Student: The target is pyrimidine/purine nucleoside phosphorylase from Gallionella sp., and the binder is a nanobody.

Target: MSDKFENVSVGKIANVFFDGKCVSHSVYFADGTRKTCGVIMPNSQLNFEVGVPELMEITGGTCQVKIKGESAFKTYTAGTSFKVAENSSFDIHAGADAVNYVCSFG

Starting design: QVQLQESGGGLVQAGGSLRLSCAASGSTSSINLMGWYRQAPGKQRELVAVIENGEEFYADSVKGRFTISRDNAKNTVYLQMDSLRPEDTAVYYCNAEVGRRGSLEYWGQGTQVTVSS

Structure prediction before any mutation:
């Protein structure tokens, strides 16, 4: 079961984005990788700019995502994921429920 | 755009010390994380130390020997490396994250650190 991270360090101070609509904590692994574990508040419409490639894993809730260059929003629910290429962006819309995610980089 | 420039690398004997510096320039107002990674020949790049929102994180292999610090006014991060060992030999890369998501990363060109026995 991969419902939790084990043997990690967690940053105690949250990263707060978009006036509180997105909050995350960094998770540091002994092997030298970092991920973020975060939440997008209900009724949020956010645009994220991406420098390095990202994997966005949705772990809770439902969102609509439109990646730069795509023609339409797609629905993502818990257990689904999407990748964003380097130097790109995506729009993400949370509905009535908060959206939980894990972001991996690279 | 953010540009990162490392300095302070070189050759040092085991047990010695070096201080690395990395200055950020350009659109630096939203840098929330700066750090150091290293890559030895034939190995993957690994985290050495990061300072994020005033919190310091270290790889287990460097804890107690390396200290990261940041001068926010100068947008500069430092890595004080003490009690150096031959296994610390690597190219050290400065890293910064900018933006609302912690996902927009910039990297320096790297500076060589060589620790002789």
């Amino acid at each position: 079961m991969s419902d939790k991270f084990e043997n990690v360090s967690v940053g105690k101070i949250a990263n707060v984005f978009f006036d509180g609509k997105c909050v995350s904590h960094s998770v540091y692994f002994a092997d030298g990788t970092r991920k973020t574990c975060g939440v997008i508040m209900p009724n949020s419409q956010l645009n994220f700019e991406v420098g390095v490639p990202e994997l966005m894993e949705i772990t809770g809730g439902t969102c609509q995502v439109k990646i730069k260059g795509e023609s339409a929003f797609k629905t993502y629910t818990a257990g689904t994921s999407f990748k964003v290429a380097e130097n790109s962006s995506f729009d993400i819309h949370a509905g009535a429920d908060a959206v939980n995610y894990v972001c991996s980089f690279g | 755009q953010v540009q990162l420039q490392e300095s302070g690398g070189g050759l040092v004997q085991a047990g010695g010390s070096l201080r690395l510096s990395c200055a950020a320039s350009g659109s630096t107002s939203s840098i929330n994380l700066m750090g150091w990674y290293r890559q030895a020949p034939g190995k993957q790049r690994e985290l050495v130390a990061v300072i994020e929102n005033g919190e310091e994180f270290y790889a287990d292999s460097v804890k107690g020997r390396f200290t990261i610090s940041r001068d926010n006014a100068k947008n500069t991060v430092y890595l004080q490396m003490d009690s150096l060992r031959p296994e610390d030999t690597a190219v050290y890369y400065c890293n910064a994250e900018v933006g609302r998501r912690g996902s927009l990363e910039y990297w320096g060109q790297g500076t060589q650190v060589t620790v002789s026995s």

How does this design sit on the target?

Tutor: Every structure and binding effect here is computed from a model of the interface, not measured. Numbering is sequential along each chain, with no antibody scheme.

The nanobody lies mostly across target strands. In CDR2, Glu52 and Asn53 form hydrogen bonds around target Asn15, and Glu55 bonds to the backbone of target Lys12 and Ile13. Binder Leu47, Val50 and Phe57 gather around target Tyr28. Target Arg34 rests against binder Leu33 and forms salt bridges with binder Glu97 and Glu105. CDR3 also reaches target Phe17, Phe18, Phe48 and Phe105.

Student: Binder Phe57 lies against target Ser9, Val10, Gly11 and Tyr28. Is Phe57→Pro a gain-of-affinity mutation?

Tutor: No, predicted affinity drops sharply, and the binder has no reliable placement. Proline removes the aromatic ring and may also distort the backbone.

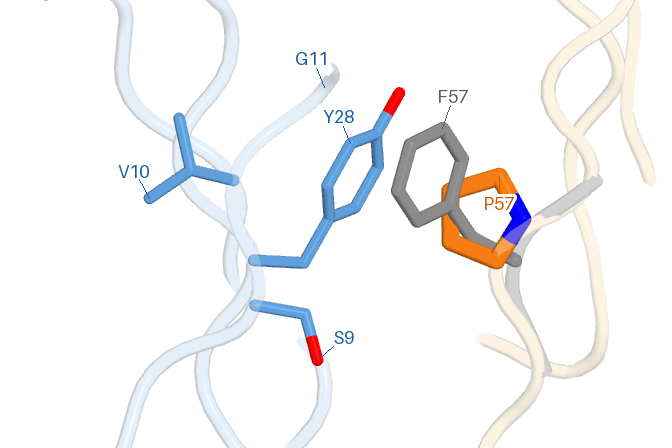
Binder Phe57→Pro laid onto the baseline pose, with the old side chain gray, the new one orange, and target Ser9, Val10, Gly11 and Tyr28 blue. Each close-up shows one of several predicted models, with close polar atoms joined by dashes; a bond that most other predictions lack is treated as absent in the text.

Student: Is replacing that same ring through Phe57→Arg harmful or helpful to the complex?

Tutor: Very harmful, in the prediction. No clear binding arrangement emerges. A flexible, charged chain is probably a poor substitute for a flat ring beside target Tyr28.

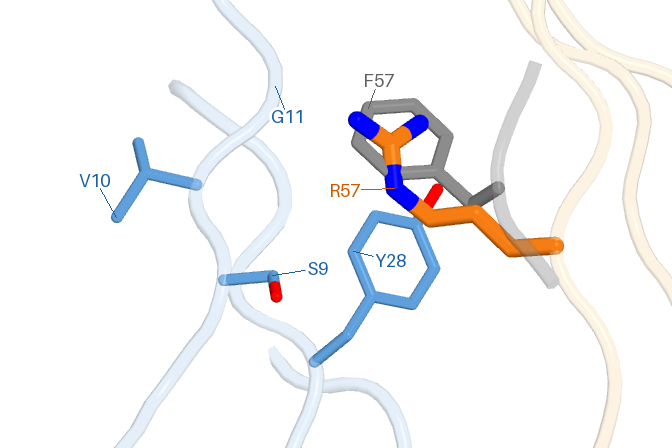
Binder Phe57→Arg beside target Ser9, Val10, Gly11 and Tyr28.

Student: Binder Asn32 grazes target Asn15, Glu52 hydrogen-bonds to target Asn15, Ser26 and Tyr28, and Glu97 pairs with target Arg34. Do Asn32→Asp, Glu52→Leu and Glu97→Met together weaken or strengthen the grip?

Tutor: They weaken the predicted grip and leave the pose uncertain. Losing both glutamates' polar contacts is a plausible cause, though no single mutation can be blamed.

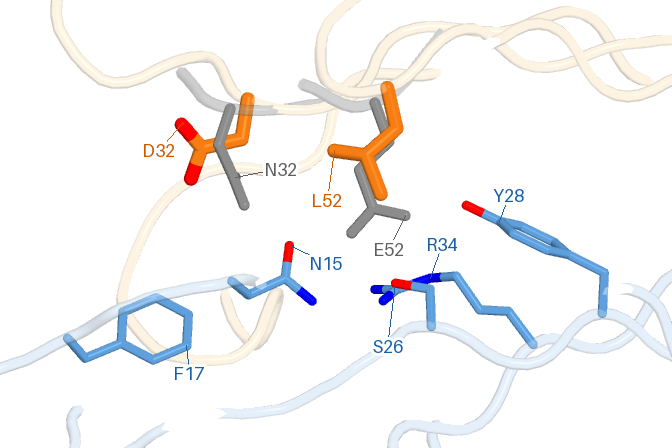
Binder Glu52→Leu and Asn32→Asp with target Asn15, Phe17, Ser26, Tyr28 and Arg34.

Student: Binder Val50 and Phe57 both touch target Tyr28, while Leu104 skims target Glu49, Val50 and Gly51. Does combining Val50→Ile, Phe57→Lys and Leu104→Ile raise affinity?

Tutor: No, computed affinity falls steeply, with no dependable pose. Losing the ring could be enough to explain it, but the other mutations may contribute.

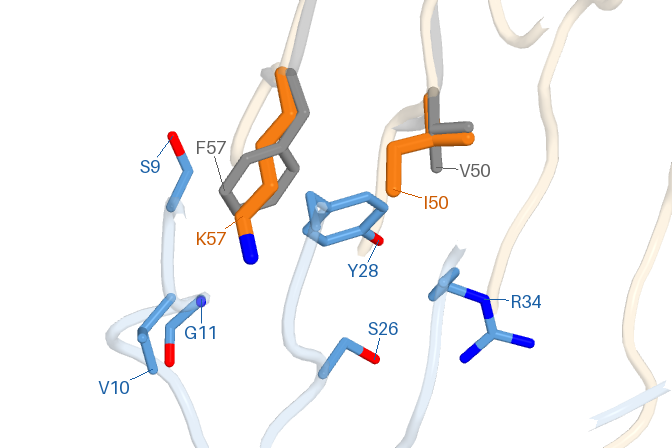
Binder Phe57→Lys and Val50→Ile laid onto the baseline pose, near target Ser9, Val10, Gly11, Ser26, Tyr28 and Arg34.

Student: Does Glu52→Met alone, at the binder residue bonded to target Asn15, Ser26 and Tyr28, harm or help?

Tutor: It is predicted to do severe harm, and the binder's position becomes unclear. Methionine has similar reach but no carboxylate, which suggests that this site depends on accepting hydrogen bonds.

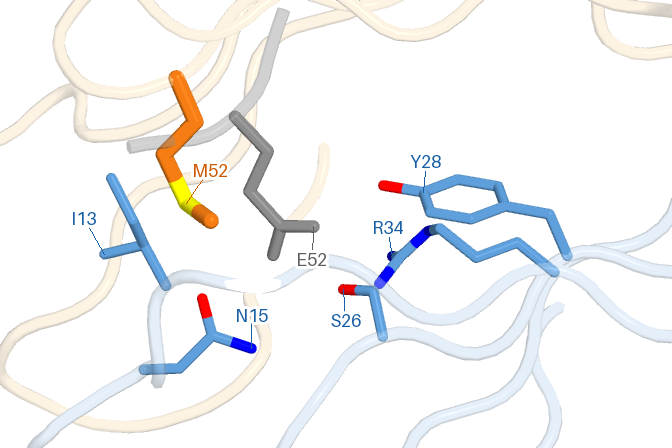
Binder Glu52→Met among target Ile13, Asn15, Ser26, Tyr28 and Arg34.

Student: Binder Glu97 forms a salt bridge with target Arg34. Does Glu97→Pro loosen or tighten the hold?

Tutor: It loosens the modelled hold, leaving no trustworthy contacts to read. Proline cannot pair with arginine, and it may also disturb the base of CDR3.

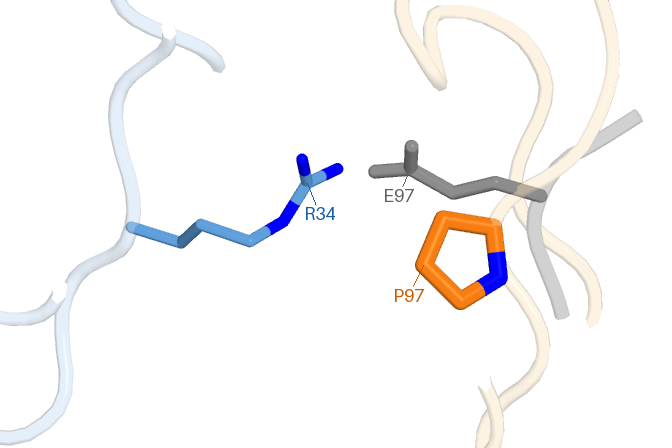
Binder Glu97→Pro next to target Arg34.

Student: Back at the binder ring covering target Ser9 through Gly11 and Tyr28, does Phe57→Met improve affinity?

Tutor: No, it reduces predicted affinity, and the pose is unresolved. Methionine is hydrophobic, so that property alone seems insufficient here.

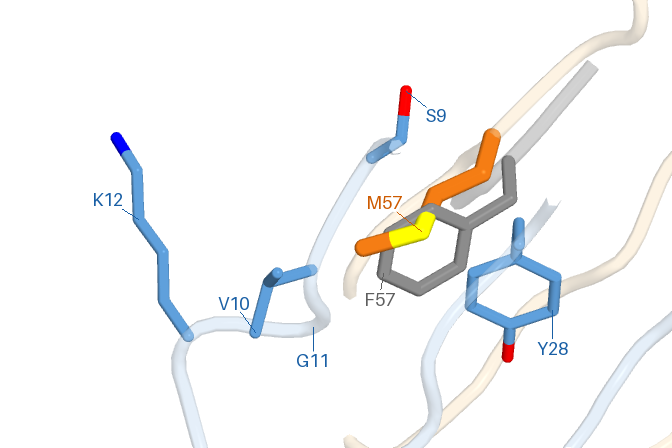
Binder Phe57→Met with target Ser9, Val10, Gly11, Lys12 and Tyr28.

Student: Binder Glu52 has its hydrogen bonds, Gly99 brushes target Phe17, and Leu104 skims target Glu49 through Gly51. Are Glu52→Lys, Gly99→Asp and Leu104→Ile jointly harmful or helpful?

Tutor: Harmful, by the prediction, with no convincing placement. Lysine would put a positive charge near target Arg34 in place of a hydrogen-bond acceptor, though its effect cannot be separated from the others.

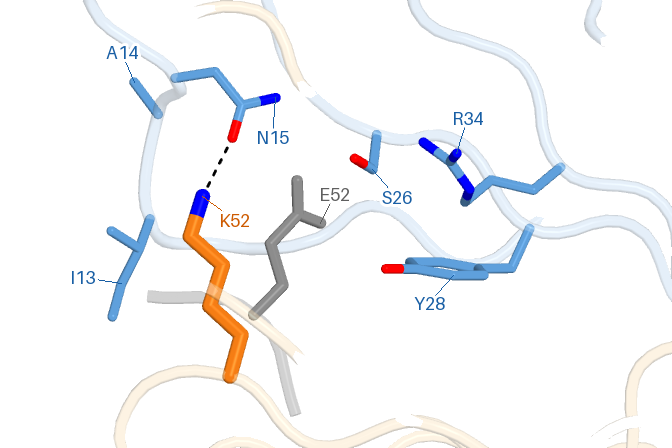
Binder Glu52→Lys among target Ile13, Ala14, Asn15, Ser26, Tyr28 and Arg34.

Student: Does Phe57→Ile, at the binder's contact with target Tyr28 and Ser9 through Gly11, weaken or strengthen the grip?

Tutor: It weakens the expected grip, and the binding geometry is uncertain. Isoleucine branches close to the backbone and probably cannot cover the surface that the ring does.

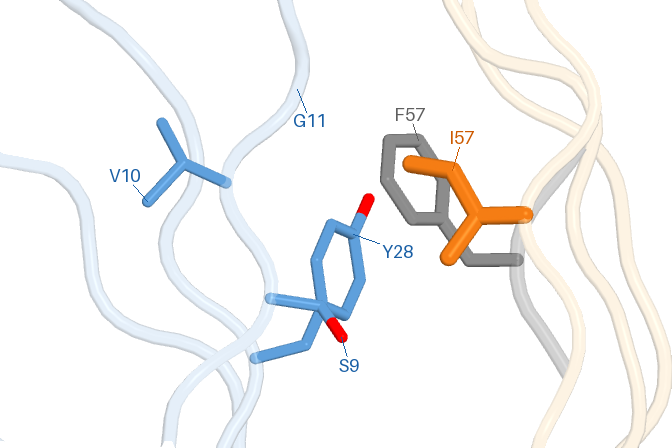
Binder Phe57→Ile beside target Ser9, Val10, Gly11 and Tyr28.

Student: Binder Leu104 makes only glancing contact with target Glu49, Val50 and Gly51. Is Leu104→Trp a gain-of-affinity mutation?

Tutor: No, predicted affinity is about the same. Tryptophan settles against target Gly51, but that contact apparently adds little. The starting design remains the baseline.

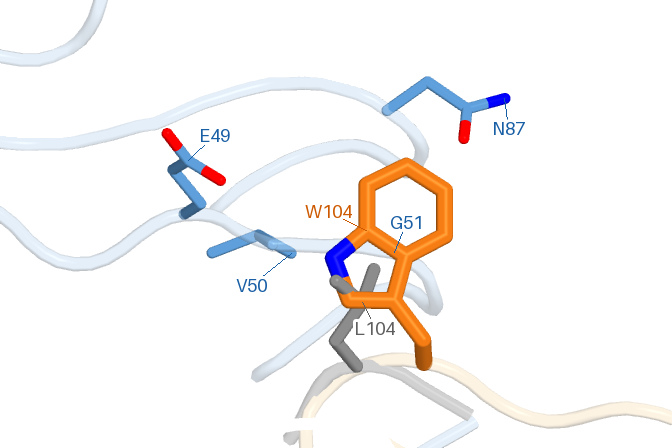
Binder Leu104→Trp with target Glu49, Val50, Gly51 and Asn87.

Student: Binder Arg101 leans on target Phe48. Is Arg101→Gly harmful or helpful?

Tutor: Neither; it is predicted to be roughly neutral and is not kept. Glycine hardly reaches target Phe17 and Phe48. Binder Trp107 gains contact with target Val52, while binder Glu55 loses its bond to the target Ile13 backbone and binder Phe57 loses target Val10. These shifts may offset each other, or the arginine side chain may contribute little.

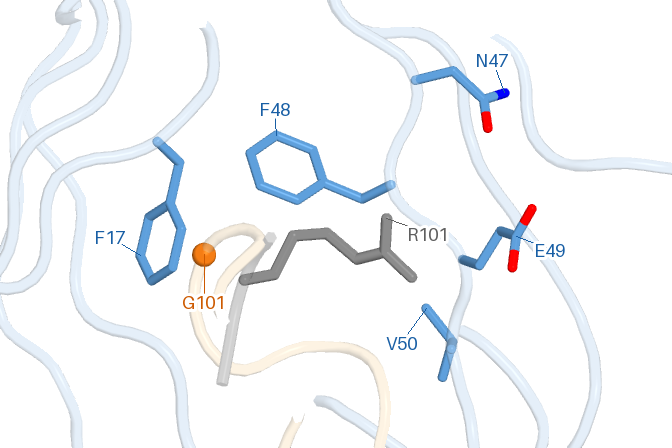
Binder Arg101→Gly near target Phe17, Asn47, Phe48, Glu49 and Val50.

Student: What does Phe57→Leu do to the grip, where the binder meets target Ser9 through Gly11 and Tyr28?

Tutor: It weakens the computed grip, and no reliable pose results. Together with methionine and isoleucine, this points to a need for a flat aromatic surface.

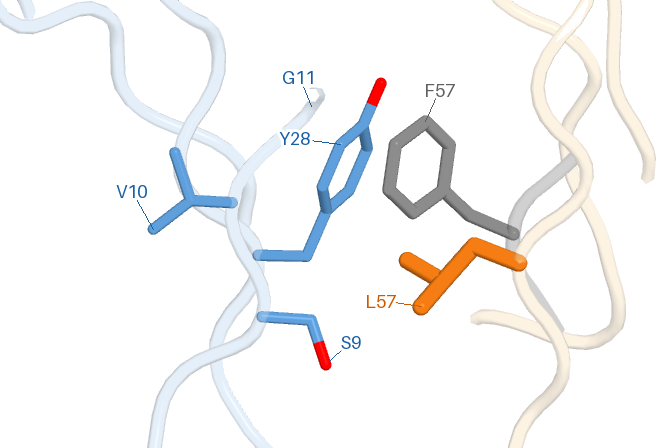
Binder Phe57→Leu beside target Ser9, Val10, Gly11 and Tyr28.

Student: Binder Gly99 only brushes target Phe17. Does Gly99→Thr increase affinity?

Tutor: Yes, predicted affinity improves, and this variant becomes the baseline. Threonine rests against target Phe17. Binder Arg101 also gains contact with target Phe18 and a backbone-to-backbone hydrogen bond with target Glu49. The small side chain probably fills a gap and may steady CDR3, since threonine allows fewer backbone shapes than glycine.

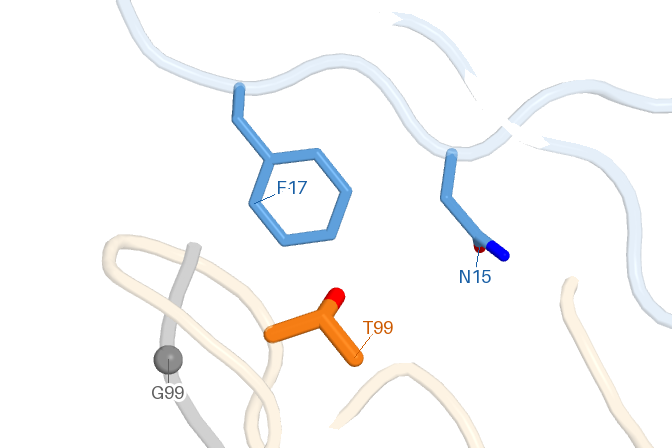
Binder Gly99→Thr with target Asn15 and Phe17.

Student: In this baseline, binder Phe57 still touches target Ser9, Val10, Gly11 and Tyr28. Does Phe57→Tyr harm or help the complex?

Tutor: It harms the modelled complex and is set aside. Tyrosine keeps target Ser9 and Tyr28 and hydrogen-bonds to the backbone of target Phe29, but gives up target Val10 and Gly11. Binder Arg101 also loses target Phe18. The new bond may not repay the lost packing.

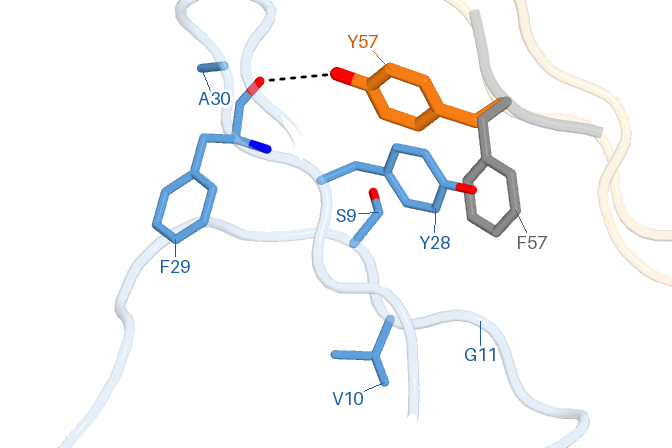
Binder Phe57→Tyr among target Ser9, Val10, Gly11, Tyr28, Phe29 and Ala30.

Student: Binder Asn53 touches target Ile13 and bonds to target Asn15. Binder Arg100 now just grazes target Phe17 and Phe18, and binder Glu105 rests on target Val52. Do Asn53→Ile, Arg100→Phe and Glu105→Phe weaken or strengthen the grip?

Tutor: They greatly weaken the predicted grip, leaving no credible pose. Isoleucine cannot supply asparagine's hydrogen bond, which may matter, but any of the three hydrophobic replacements could be responsible.

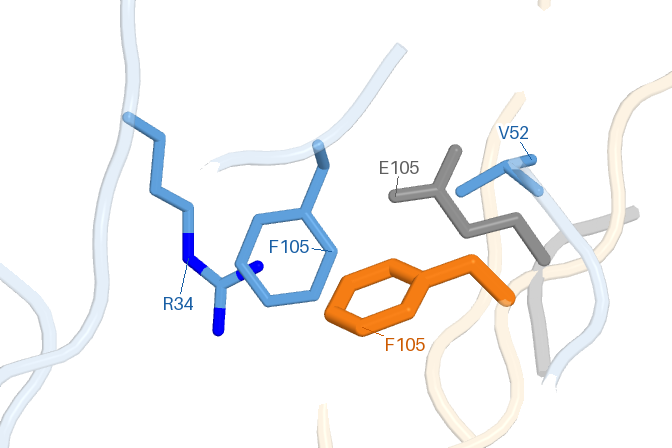
Binder Glu105→Phe near target Arg34, Val52 and Phe105.

Student: Is Glu105→Gln, at that same binder contact with target Val52, a gain-of-affinity mutation?

Tutor: Yes, computed affinity improves, and it joins Thr99 in the baseline. Glutamine still rests on target Val52, so the contacts do not explain the gain. A neutral amide may be easier to bury beside valine than a charge.

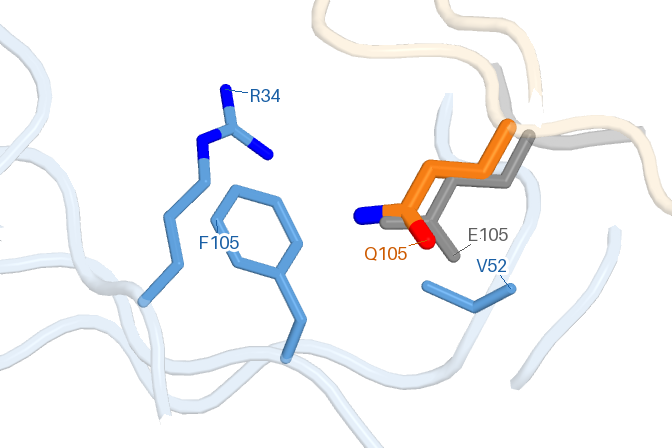
Binder Glu105→Gln near target Arg34, Val52 and Phe105.

Student: Binder Glu97 still pairs with target Arg34. Is Glu97→Asp harmful or helpful?

Tutor: Harmful in the prediction, so glutamate stays. Aspartate keeps the salt bridge, and binder Arg101 even gains a hydrogen bond to the target Asn47 backbone, so the contacts offer no clear cause. Perhaps the shorter side chain pairs with poorer geometry.

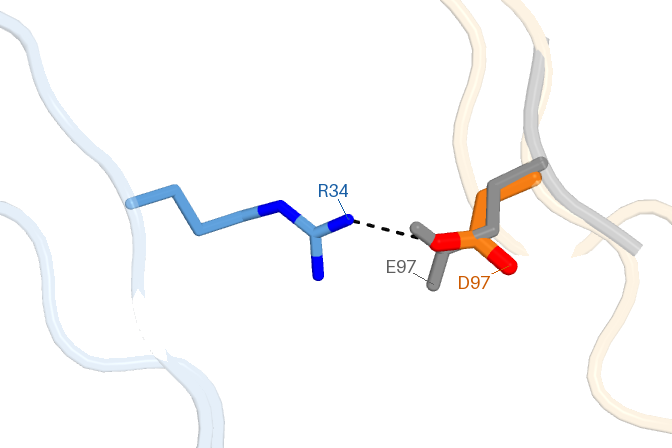
Binder Glu97→Asp next to target Arg34.

Student: Binder Phe57 covers target Ser9 through Gly11 and Tyr28, Arg100 grazes target Phe17, and Ser103 touches target Phe105. Do Phe57→Tyr, Arg100→Ser and Ser103→Tyr weaken or strengthen the grip?

Tutor: They strengthen the predicted grip, and all three are kept. Binder Tyr103 nestles against target Phe17, Thr36, Cys103 and Phe105 and hydrogen-bonds to target Ser24, Thr36 and Tyr101. Binder Ser100 only skims target Phe17, and binder Tyr57 again trades some packing for the bond to target Phe29. Elsewhere, binder Glu55 gains packing with target Ile13, and binder Arg101 loses target Phe18.

Tyr103 is a plausible source of the gain, since its ring and hydroxyl suit a partly hydrophobic, partly polar site, and Tyr57 alone is unfavorable on an earlier baseline. No variant isolates it, however.

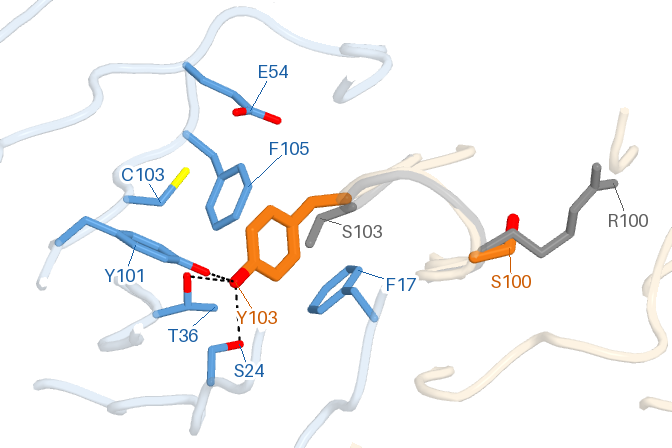
Binder Ser103→Tyr and Arg100→Ser with target Phe17, Ser24, Thr36, Glu54, Tyr101, Cys103 and Phe105.

Student: Which design is best overall?

Tutor: The one carrying Phe57→Tyr, Gly99→Thr, Arg100→Ser, Ser103→Tyr and Glu105→Gln. Its predicted binding is far better than the starting design's, and its interface is modelled with confidence.

Final design: QVQLQESGGGLVQAGGSLRLSCAASGSTSSINLMGWYRQAPGKQRELVAVIENGEEYYADSVKGRFTISRDNAKNTVYLQMDSLRPEDTAVYYCNAEVTSRGYLQYWGQGTQVTVSS

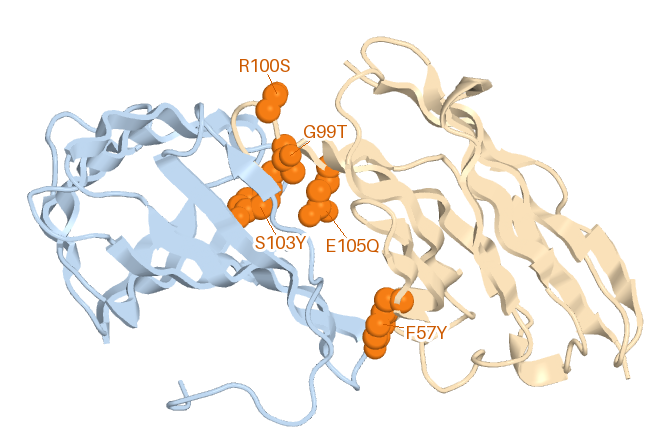
The whole final complex, with the target pale blue, the binder pale orange, and side chains that differ from the start as orange spheres.

Student: So what does this target want from a binder?

Tutor: The predictions favor two binder glutamates as polar anchors. Glu52 bonds to target Asn15, Ser26 and Tyr28, and in the final design both it and Glu97 pair with target Arg34. They also favor an aromatic ring at binder position 57 against target Tyr28: phenylalanine in the direct comparison, though tyrosine is tolerated in the best combination.

In CDR3, they favor threonine at 99 against target Phe17, neutral glutamine at 105 beside target Val52, and probably tyrosine at 103, reaching both aromatic and hydroxyl-bearing target residues. Binder positions 101 and 104 look more forgiving, on one isolated mutation each.

They argue against nonaromatic residues at binder position 57, removing the carboxylate at 52, aspartate or proline at 97, and making 53, 100 and 105 hydrophobic all at once.